Replacements in a minibinder against a DUF1367 family protein

The target was a DUF1367 family protein from Caudoviricetes.

Target sequence: MKILVVKTLNGLKPAYDSDKEIFNKMPLNETFEIEYIKKRNVKFHRKFFSLLKLAYENQSDYRVLEDMRRDLLIVSGNYDEQVCKITGEVYKKAHSINFSNMDDLQFNEVYTSVKNVICKWLGIDNETLDEEINQYF

Starting binder: SEKFEELLKQMISILEKAKNSGEFSMEDRFEFADLAADLYDLNEPISEELISKLLDKIINGELTEEDMDFYVNIFKKLLEKEQQ

Predicted structure:
């Protein structure tokens, strides 16, 4: 049985109400052996793919998914500045996706920033988009 | 379990299709991520780090033929172990 926890200054706390429910059932004053594992929530990828799929299906500007993903990442602020070694010009290079090393906060920042760009770009209501995506959760 | 076997078979099939065709479509990448999320919910003994790193490569469009062979081999070994 696994629960999500957050390390605080006062010790490990359950992360969500469902984790708290399980945590409260654990016996007091008993020694447990535990293993901590950094959360690698593979559902991040499903959620982000759902967002990209929705955007891709509702536009006609891009014919290659990777071009759309790159532009969305750049416009949302998920890029590094690089210098072209041939011309000396500064250009923006979209981040590579690294969800395997992100916690919930880091993922949500990327997800939300890209979602906001999509909503502005395609004129999609945020609530409507959330309803479409949440069916994959 | 039977569901675990089913998911592994489908994930193998998607990767083999991508390798054989030379193209990993958005639809197939999404289906793979969906299957991986279902696999995660089964709480079976599979490395979450391994799956998450595979998914990073898939979403970036960076999965090589060698990567596909590597992960298919791992999934096939897990399938064989489950069937024993």
């Amino acid at each position: 049985m696994k629960i999500l926890v957050v390390k605080t200054l006062n010790g490990l706390k359950p992360a969500y109400d469902s984790d708290k429910e399980i945590f409260n059932k654990m016996p007091l004053n008993e020694t447990f052996e535990i293993e901590y594992i950094k959360k690698r929530n593979v559902k991040f990828h499903r959620k982000f793919f759902s967002l990209l799929k929705l955007a891709y299906e509702n536009q006609s500007d891009y014919r290659v998914l990777e071009d759309m993903r790159r532009d969305l990442l750049i416009v949302s602020g998920n890029y590094d500045e690089q210098v072209c070694k041939i011309t000396g010009e500064v250009y923006k290079k979209a981040h590579s996706i690294n969800f395997s090393n992100m916690d919930d906060l880091q993922f949500n920042e990327v997800y939300t920033s890209v979602k906001n760009v999509i909503c502005k770009w395609l004129g999609i209501d945020n609530e409507t988009l959330d309803e479409e995506i949440n069916q994959y959760f | 379990s039977e569901k675990f076997e089913e998911l592994l078979k489908q994930m193998i099939s998607i990767l083999e299709k991508a390798k054989n065709s030379g193209e990993f479509s958005m639809e197939d990448r999404f289906e793979f991520a969906d299957l991986a999320a279902d696999l995660y919910d089964l709480n079976e003994p599979i490395s979450e780090e391994l799956i998450s790193k595979l998914l990073d490569k898939i979403i970036n469009g960076e999965l090589t033929e060698e990567d596909m062979d590597f992960y298919v081999n791992i999934f096939k070994k897990l399938l064989e172990k489950e069937q024993q």

Every structure and every effect on binding described here was predicted by computer, and none was measured.

The first mutant of the binder was Phe30→Ala/Lys53→Glu. Phe30, on helix 2, had rested against the target's Phe49, Ser50, Lys53 and Tyr136, while the binder's own Lys53, on helix 3, only grazed target Ser100. By the score, the mutant was inferior to the parent sequence. Glu53 remained peripheral and Ala30 scarcely reached the target, so the loss of the ring's nonpolar surface was the likelier cause.

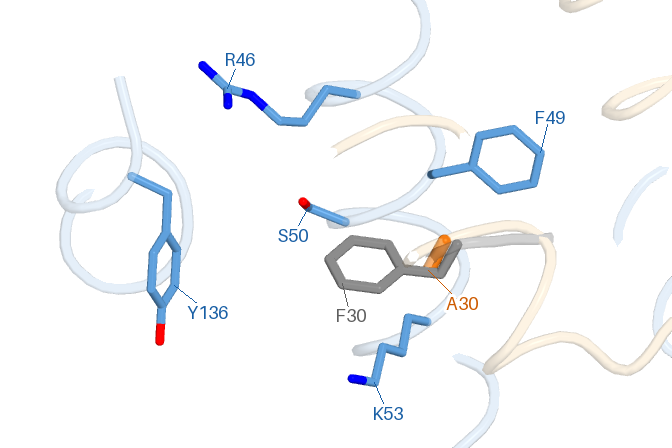
Phe30→Ala beside target Phe49, Ser50, Lys53 and Tyr136, with the old side chain gray, the new one orange and the target's residues blue. The close-ups each come from a single predicted structure, whose polar contacts are dashed; the text goes by what most predictions agree on, which may be fewer bonds.

Ala37→Glu/Lys53→Leu/Asp56→Phe again involved the binder's Lys53, along with Ala37, which lay against target Arg46. Asp56, on helix 3, had hydrogen-bonded to the target's His45, Ser100 and the backbone at Phe99 and Ser100. This mutant proved far inferior. No reliable binding mode emerged, leaving no contacts to read, although a phenyl ring could not have supplied the aspartate's hydrogen bonds.

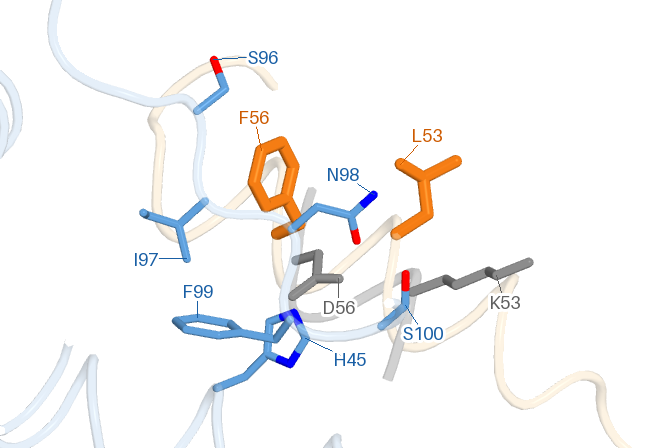
Asp56→Phe and Lys53→Leu, with target His45 and Ser96 through Ser100.

Met26→Ala/Arg29→Gln/Asp41→Glu lay entirely in helix 2. Met26 had covered the target's Leu52, Lys53, Tyr56 and Leu65; Arg29 touched target Phe49 and paired with Glu66; Asp41 paired with target Lys43. The score rated this mutant superior, and it became the parent sequence. Ala26 and Gln29 made more limited contacts, and Glu41 took target Arg46 as its partner. Meanwhile the binder's Phe30 left the target's Ser50 and Tyr136 for Leu52, Tyr56 and Leu65. Shortening residue 26 may have opened this hydrophobic patch to the ring, but the replacements were not tested separately.

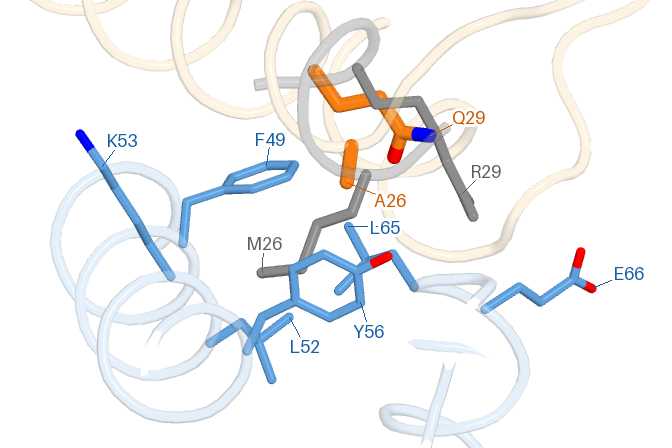
Met26→Ala and Arg29→Gln among target Phe49, Leu52, Tyr56, Leu65 and Glu66.

Asn60→Ser shortened a residue at the end of helix 3 that had lain along the target's Ser96 and Ile97, bonding to the Ile97 backbone and, through its own backbone, to Arg69. The result was inferior. Serine kept only the bond to Ile97 and was probably too small to cover the loop as well.

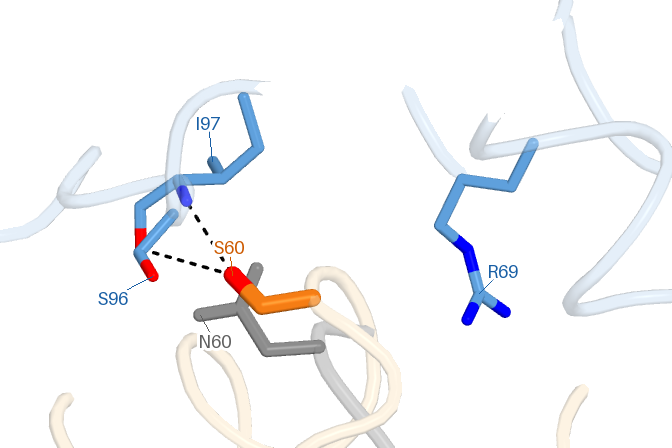
Asn60→Ser near target Arg69, Ser96 and Ile97.

In Gln29→Leu/Asp34→Phe/Pro45→Thr, Gln29 had touched target Leu65, Asp34 had formed a salt bridge with target Arg46, and Pro45, in a binder loop, had no lasting contact. The mutant was about level with the parent sequence, which was retained. Phe34 spread over the target's Arg46, Phe49, Ser50 and Lys53, whereas Leu29 hardly reached Leu65. The added packing may simply have offset the lost ion pair.

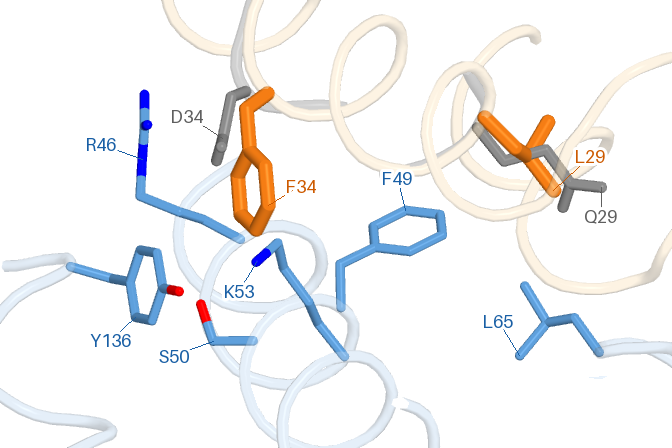
Asp34→Phe and Gln29→Leu facing target Arg46, Phe49, Ser50, Lys53 and Leu65.

Pro45→Lys/Glu48→Asp combined the same loop position with Glu48 on helix 3, which had hydrogen-bonded to the target backbone from Arg40 to Val42. By the score there was little difference, and neither replacement was kept. Lys45 found no steady partner and Asp48 merely brushed target Lys39, suggesting that the glutamate's bonds counted for little at this edge.

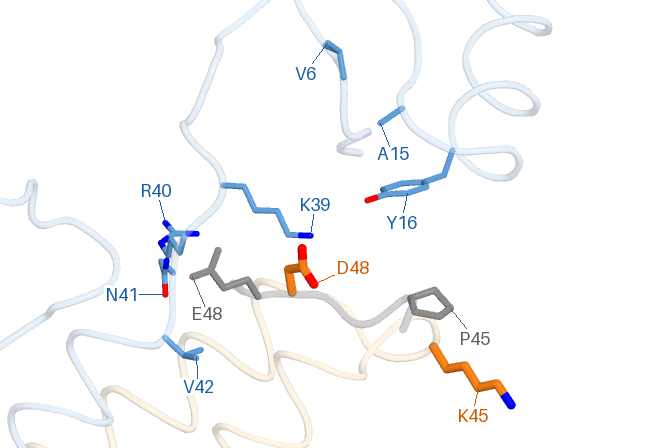
Glu48→Asp and Pro45→Lys with target Lys39 through Val42.

Ala26→Met/Asp34→Gly/Glu41→Gly restored the methionine where alanine had touched the target's Tyr56 and Leu65, and removed two acids paired with target Arg46. It came out far inferior. Both salt bridges vanished, and with Met26 back, the binder's Phe30 returned to the target's Ser50 and Tyr136. That fitted the idea that methionine and the ring compete for one patch, although the lost charges and two helix-weakening glycines could also have been responsible.

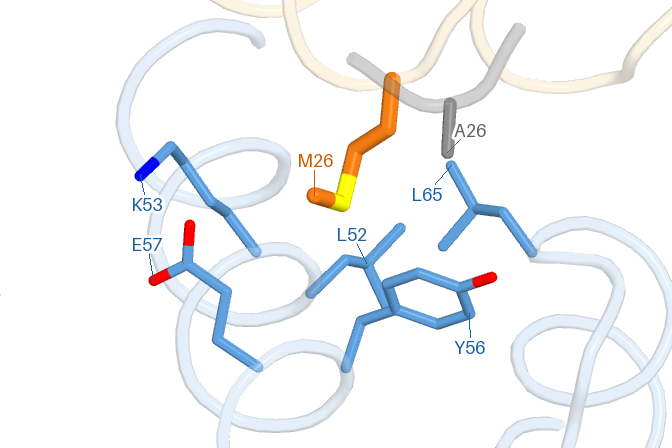
Ala26→Met against target Leu52, Lys53, Tyr56 and Leu65.

Phe30→Asp/Tyr40→Gln/Lys53→Thr replaced the ring on the target's hydrophobic patch, a helix 2 tyrosine touching target Val42, and the binder's peripheral lysine. The score placed it far below the parent sequence. Asp30 bonded to the target's Ser50 and Lys53, and Gln40 to its Val42 backbone, but the patch lost its ring and the binder's Asp38 and Glu41 let go of target Arg46. The new polar bonds apparently could not make up for those losses.

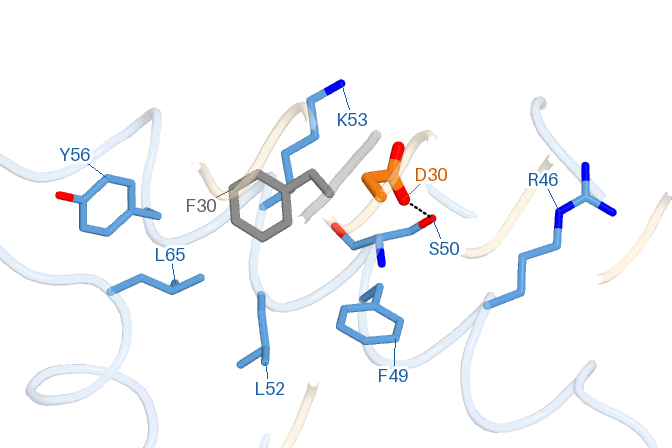
Phe30→Asp with target Phe49, Ser50, Leu52, Lys53, Tyr56 and Leu65.

Phe30→Met/Asp56→Glu preserved the chemical character of both residues, one covering the patch around target Leu52 and the other bonded to the target's His45 and Phe99–Ser100 loop. This mutant was far inferior by the score. Met30 reached only the target's Ser50 and Lys53, and Glu56 lost the bonds to His45 and the Phe99 backbone. Shape seemed to matter as well as chemistry, at one site or both.

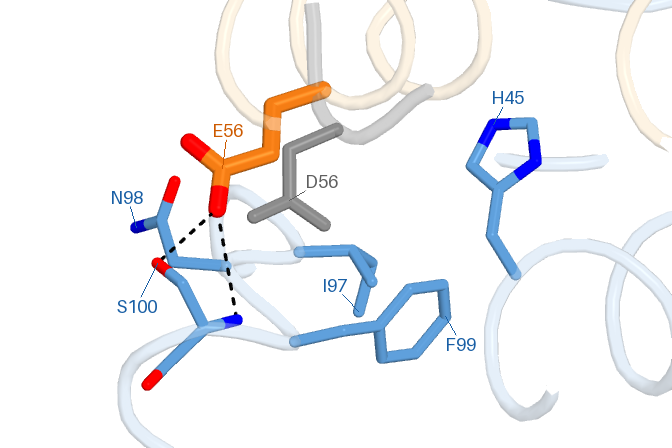
Asp56→Glu with target His45 and Ile97 through Ser100.

Tyr40→Ala removed a large ring whose only steady contact had been target Val42. The mutant was superior and was carried forward as the parent sequence. Alanine still touched Val42, so the contacts did not explain the gain. Its strong preference for helices, or relief of crowding, may have helped.

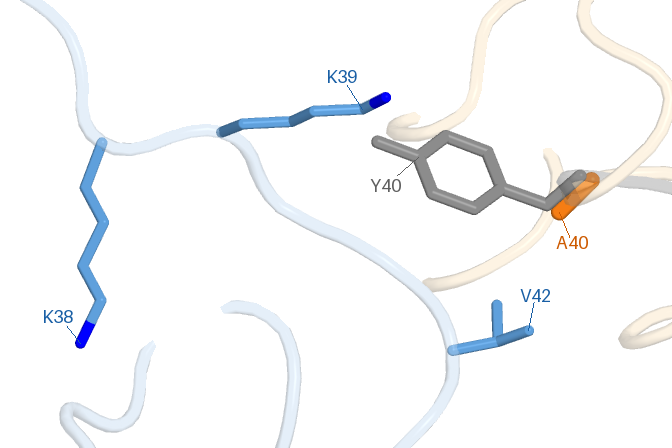
Tyr40→Ala near target Lys38, Lys39 and Val42.

Ile59→Gln put an amide where isoleucine, on helix 3, had nestled against the target's Phe48, Phe49 and Phe99. The score was essentially unchanged, and isoleucine stayed. Glutamine lost Phe48 but still lay against the other two rings and added a hydrogen bond to the backbone of target Ile97, which plausibly compensated.

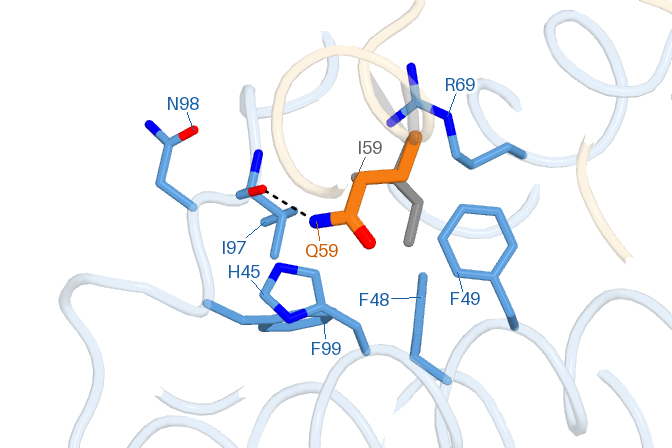
Ile59→Gln among target Phe48, Phe49, Ile97 and Phe99.

Asp56→Met/Gly61→Lys changed the hydrogen-bonding aspartate and a loop glycine that had just skirted the target's Glu66 and Arg69. The outcome was far inferior. Lys61 lay against target Glu66 without forming a salt bridge, and Met56 touched the target's His45 and Asn98 but bonded to nothing. Leaving those polar groups without their partner was probably costly, though losing the flexible glycine may have contributed.

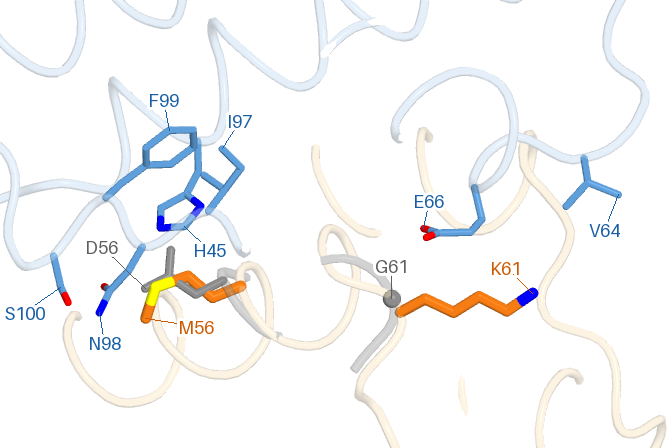
Asp56→Met and Gly61→Lys with target His45, Glu66, Asn98 and Ser100.

In Asp34→Tyr/Leu55→Thr, Asp34 had been paired with target Arg46, and Leu55, on helix 3, had bridged the target's Val42 and His45. This mutant also scored as far inferior. Tyr34 made broad contacts and a hydrogen bond to target Ser50, while Thr55 lost Val42 and the binder's Ser52 and Asp56 each lost a nearby hydrogen bond. Since a ring at 34 had been tolerated earlier, suspicion fell mainly on the short, polar threonine.

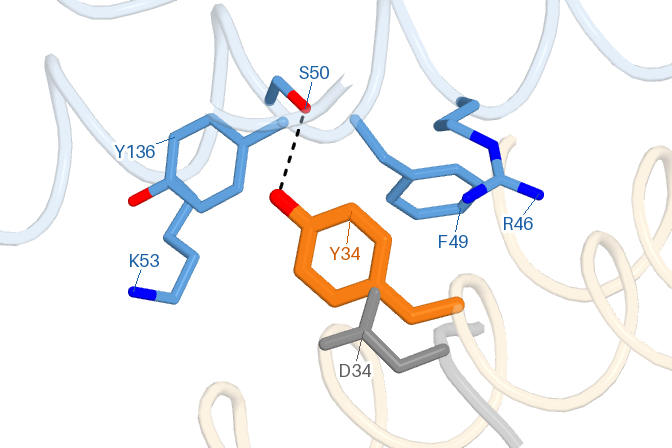
Asp34→Tyr facing target Arg46, Phe49, Ser50, Lys53 and Tyr136.

Glu48→Val/Leu55→Ala/Asp56→Thr altered helix 3, where Glu48 had by now paired with target Lys39, Leu55 covered the target's Val42 and His45, and Asp56 held its loop. Against the parent sequence it was far inferior. Val48 touched target Ile37 instead, Ala55 retained only His45, and Thr56 made none of the aspartate's bonds. Packing and polar contacts had gone together, so the cost could not be assigned to one replacement.

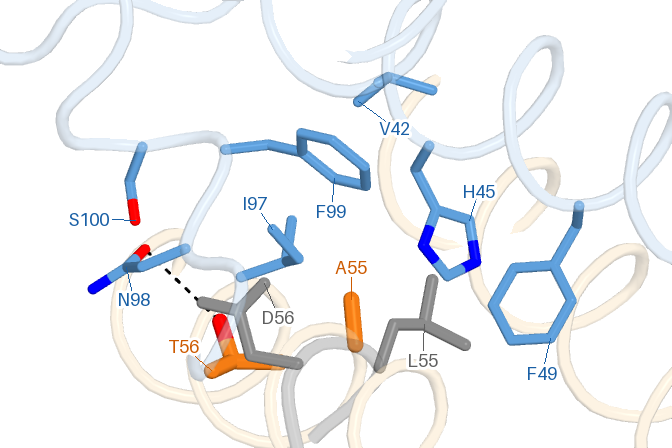
Asp56→Thr and Leu55→Ala with target Val42, His45 and Ile97 through Ser100.

Gln29→Ile/Ile59→Leu involved a glutamine that had touched only target Leu65 and the isoleucine among the target's three phenylalanines. Superior by the score, this mutant took over as the parent sequence. Ile29 reached target Phe49 as well as Leu65, and Leu59 added the target's Arg69 and Ile97 to the three rings. The binder's Glu48 also regained bonds to the target backbone. Fuller nonpolar packing was the likely benefit, though neither replacement could be credited alone.

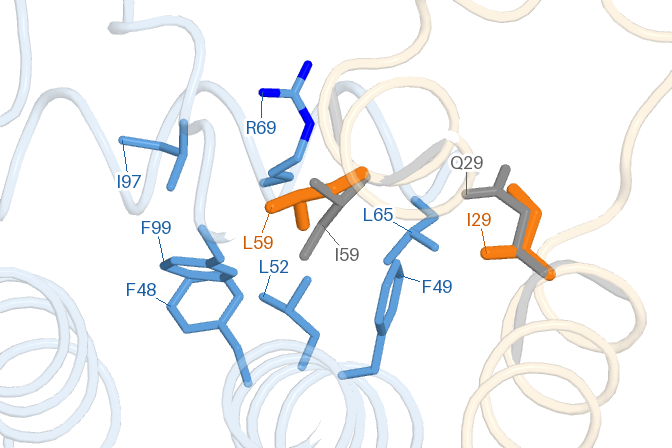
Ile59→Leu and Gln29→Ile around target Phe48, Phe49, Leu65, Arg69, Ile97 and Phe99.

Leu59→Asp introduced a charge where leucine had sat among those aromatic rings. The mutant roughly tied with the parent sequence and was not adopted. The binder shifted on the target, letting Asp59 pair with target Arg40 and hydrogen-bond to His45, while the binder's Ala26 lost target Leu65 and Ile29 lost Phe49. The tie therefore seemed to reflect a different arrangement, and was no evidence that the aromatic site welcomed an acid.

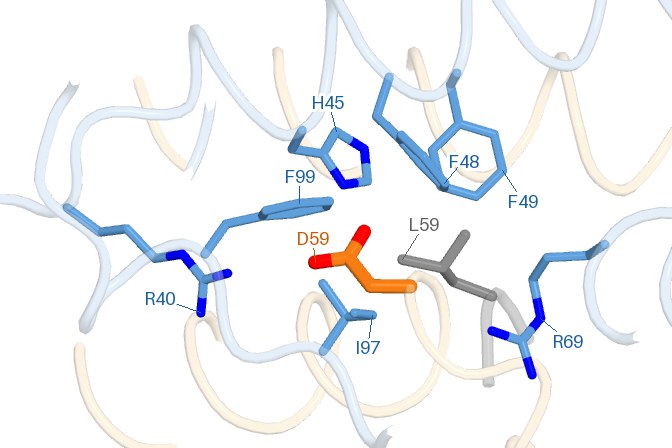
Leu59→Asp with target Arg40, His45, Phe48, Phe49 and Phe99.

Glu41→Arg/Leu55→Phe/Asn60→Leu replaced a partner of target Arg46, the leucine on the target's Val42 and His45, and the asparagine bonded to its Ile97 backbone. The score judged it far inferior. Arg41 brought a positive charge close to Arg46, and Leu60 kept its packing but lost the bond to Ile97. Phe55 added contact with target Phe49, though its bulk may have been awkward. Charge repulsion was a plausible part of the loss.

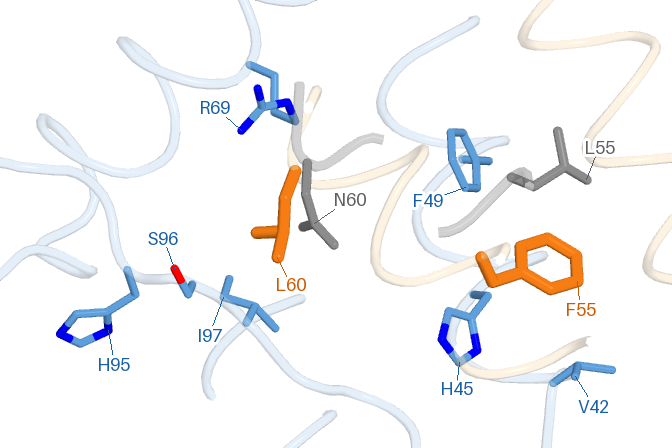
Asn60→Leu and Leu55→Phe with target Val42, His45, Phe49, Ser96 and Ile97.

Asp56→Asn removed the charge but kept the size of the residue bonded to the target's His45, Ser100 and loop backbone. It was inferior to the parent sequence. Asparagine bonded to the target's His45, Asn98 and Ser100 but no longer to the backbone at Phe99 and Ser100. A carboxylate accepts hydrogen bonds through both oxygens, which probably suited those backbone NH groups better than an amide did.

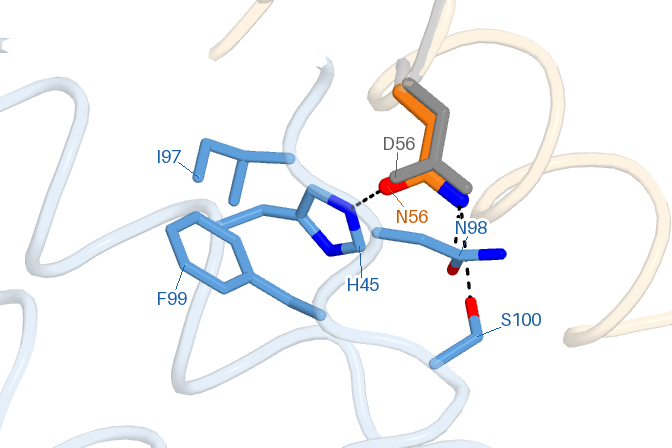
Asp56→Asn with target His45, Asn98, Phe99 and Ser100.

Asp56→Glu, this time alone, kept the charge at the same site and added a methylene. By the score, it too was inferior. Glutamate held the bonds to the target's Phe99–Ser100 loop but lost the one to His45, and the binder's Ile29, Ile51 and Ser52 each lost a packing contact. The extra length likely prevented it from satisfying histidine and loop together.

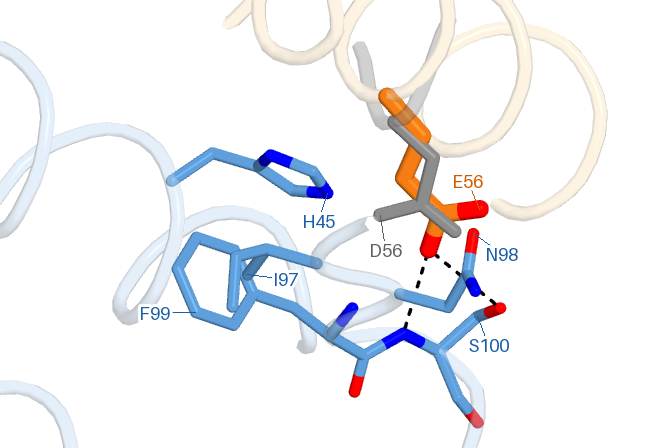
Asp56→Glu beside target His45, Asn98, Phe99 and Ser100.

The best design overall carried Met26→Ala/Arg29→Ile/Tyr40→Ala/Asp41→Glu/Ile59→Leu. It was far superior to the starting binder by the score, and its interface was predicted with confidence.

Final binder: SEKFEELLKQMISILEKAKNSGEFSAEDIFEFADLAADLAELNEPISEELISKLLDKILNGELTEEDMDFYVNIFKKLLEKEQQ

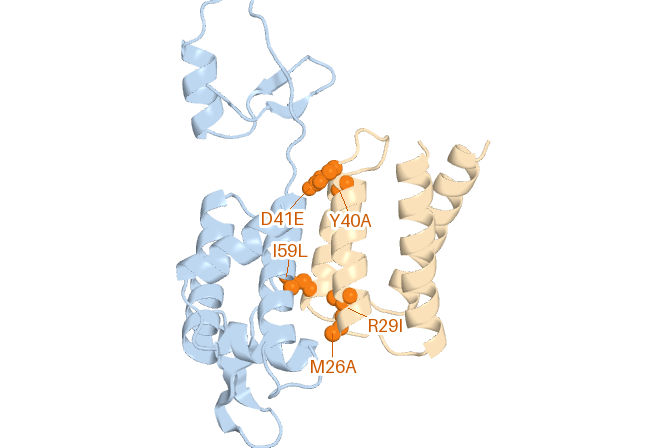
The whole final complex, with the target pale blue, the binder pale orange and the side chains that differ from the start as orange spheres.

On helix 2, the predictions favored phenylalanine at binder position 30, lying on the target's Phe49, Leu52, Lys53, Tyr56 and Leu65, with a small residue at 26 to leave it room and isoleucine at 29 alongside. They favored acids at 38 and 41 facing target Arg46, and alanine over tyrosine at 40. On helix 3, the clearest preference was for aspartate at 56, where both charge and length appeared necessary to join target His45 to the Phe99–Ser100 backbone. Leucine at 55 and asparagine at 60 flanked it, and leucine at 59 filled the target's aromatic site, although that position, like 34, 45 and 48, showed some tolerance.

The predictions argued against any other residue tried at 56 and against serine at 60. On the weaker evidence of combined replacements, they also argued against giving up the ring at 30, shrinking Leu55, putting glycines into helix 2 and placing a positive charge beside target Arg46.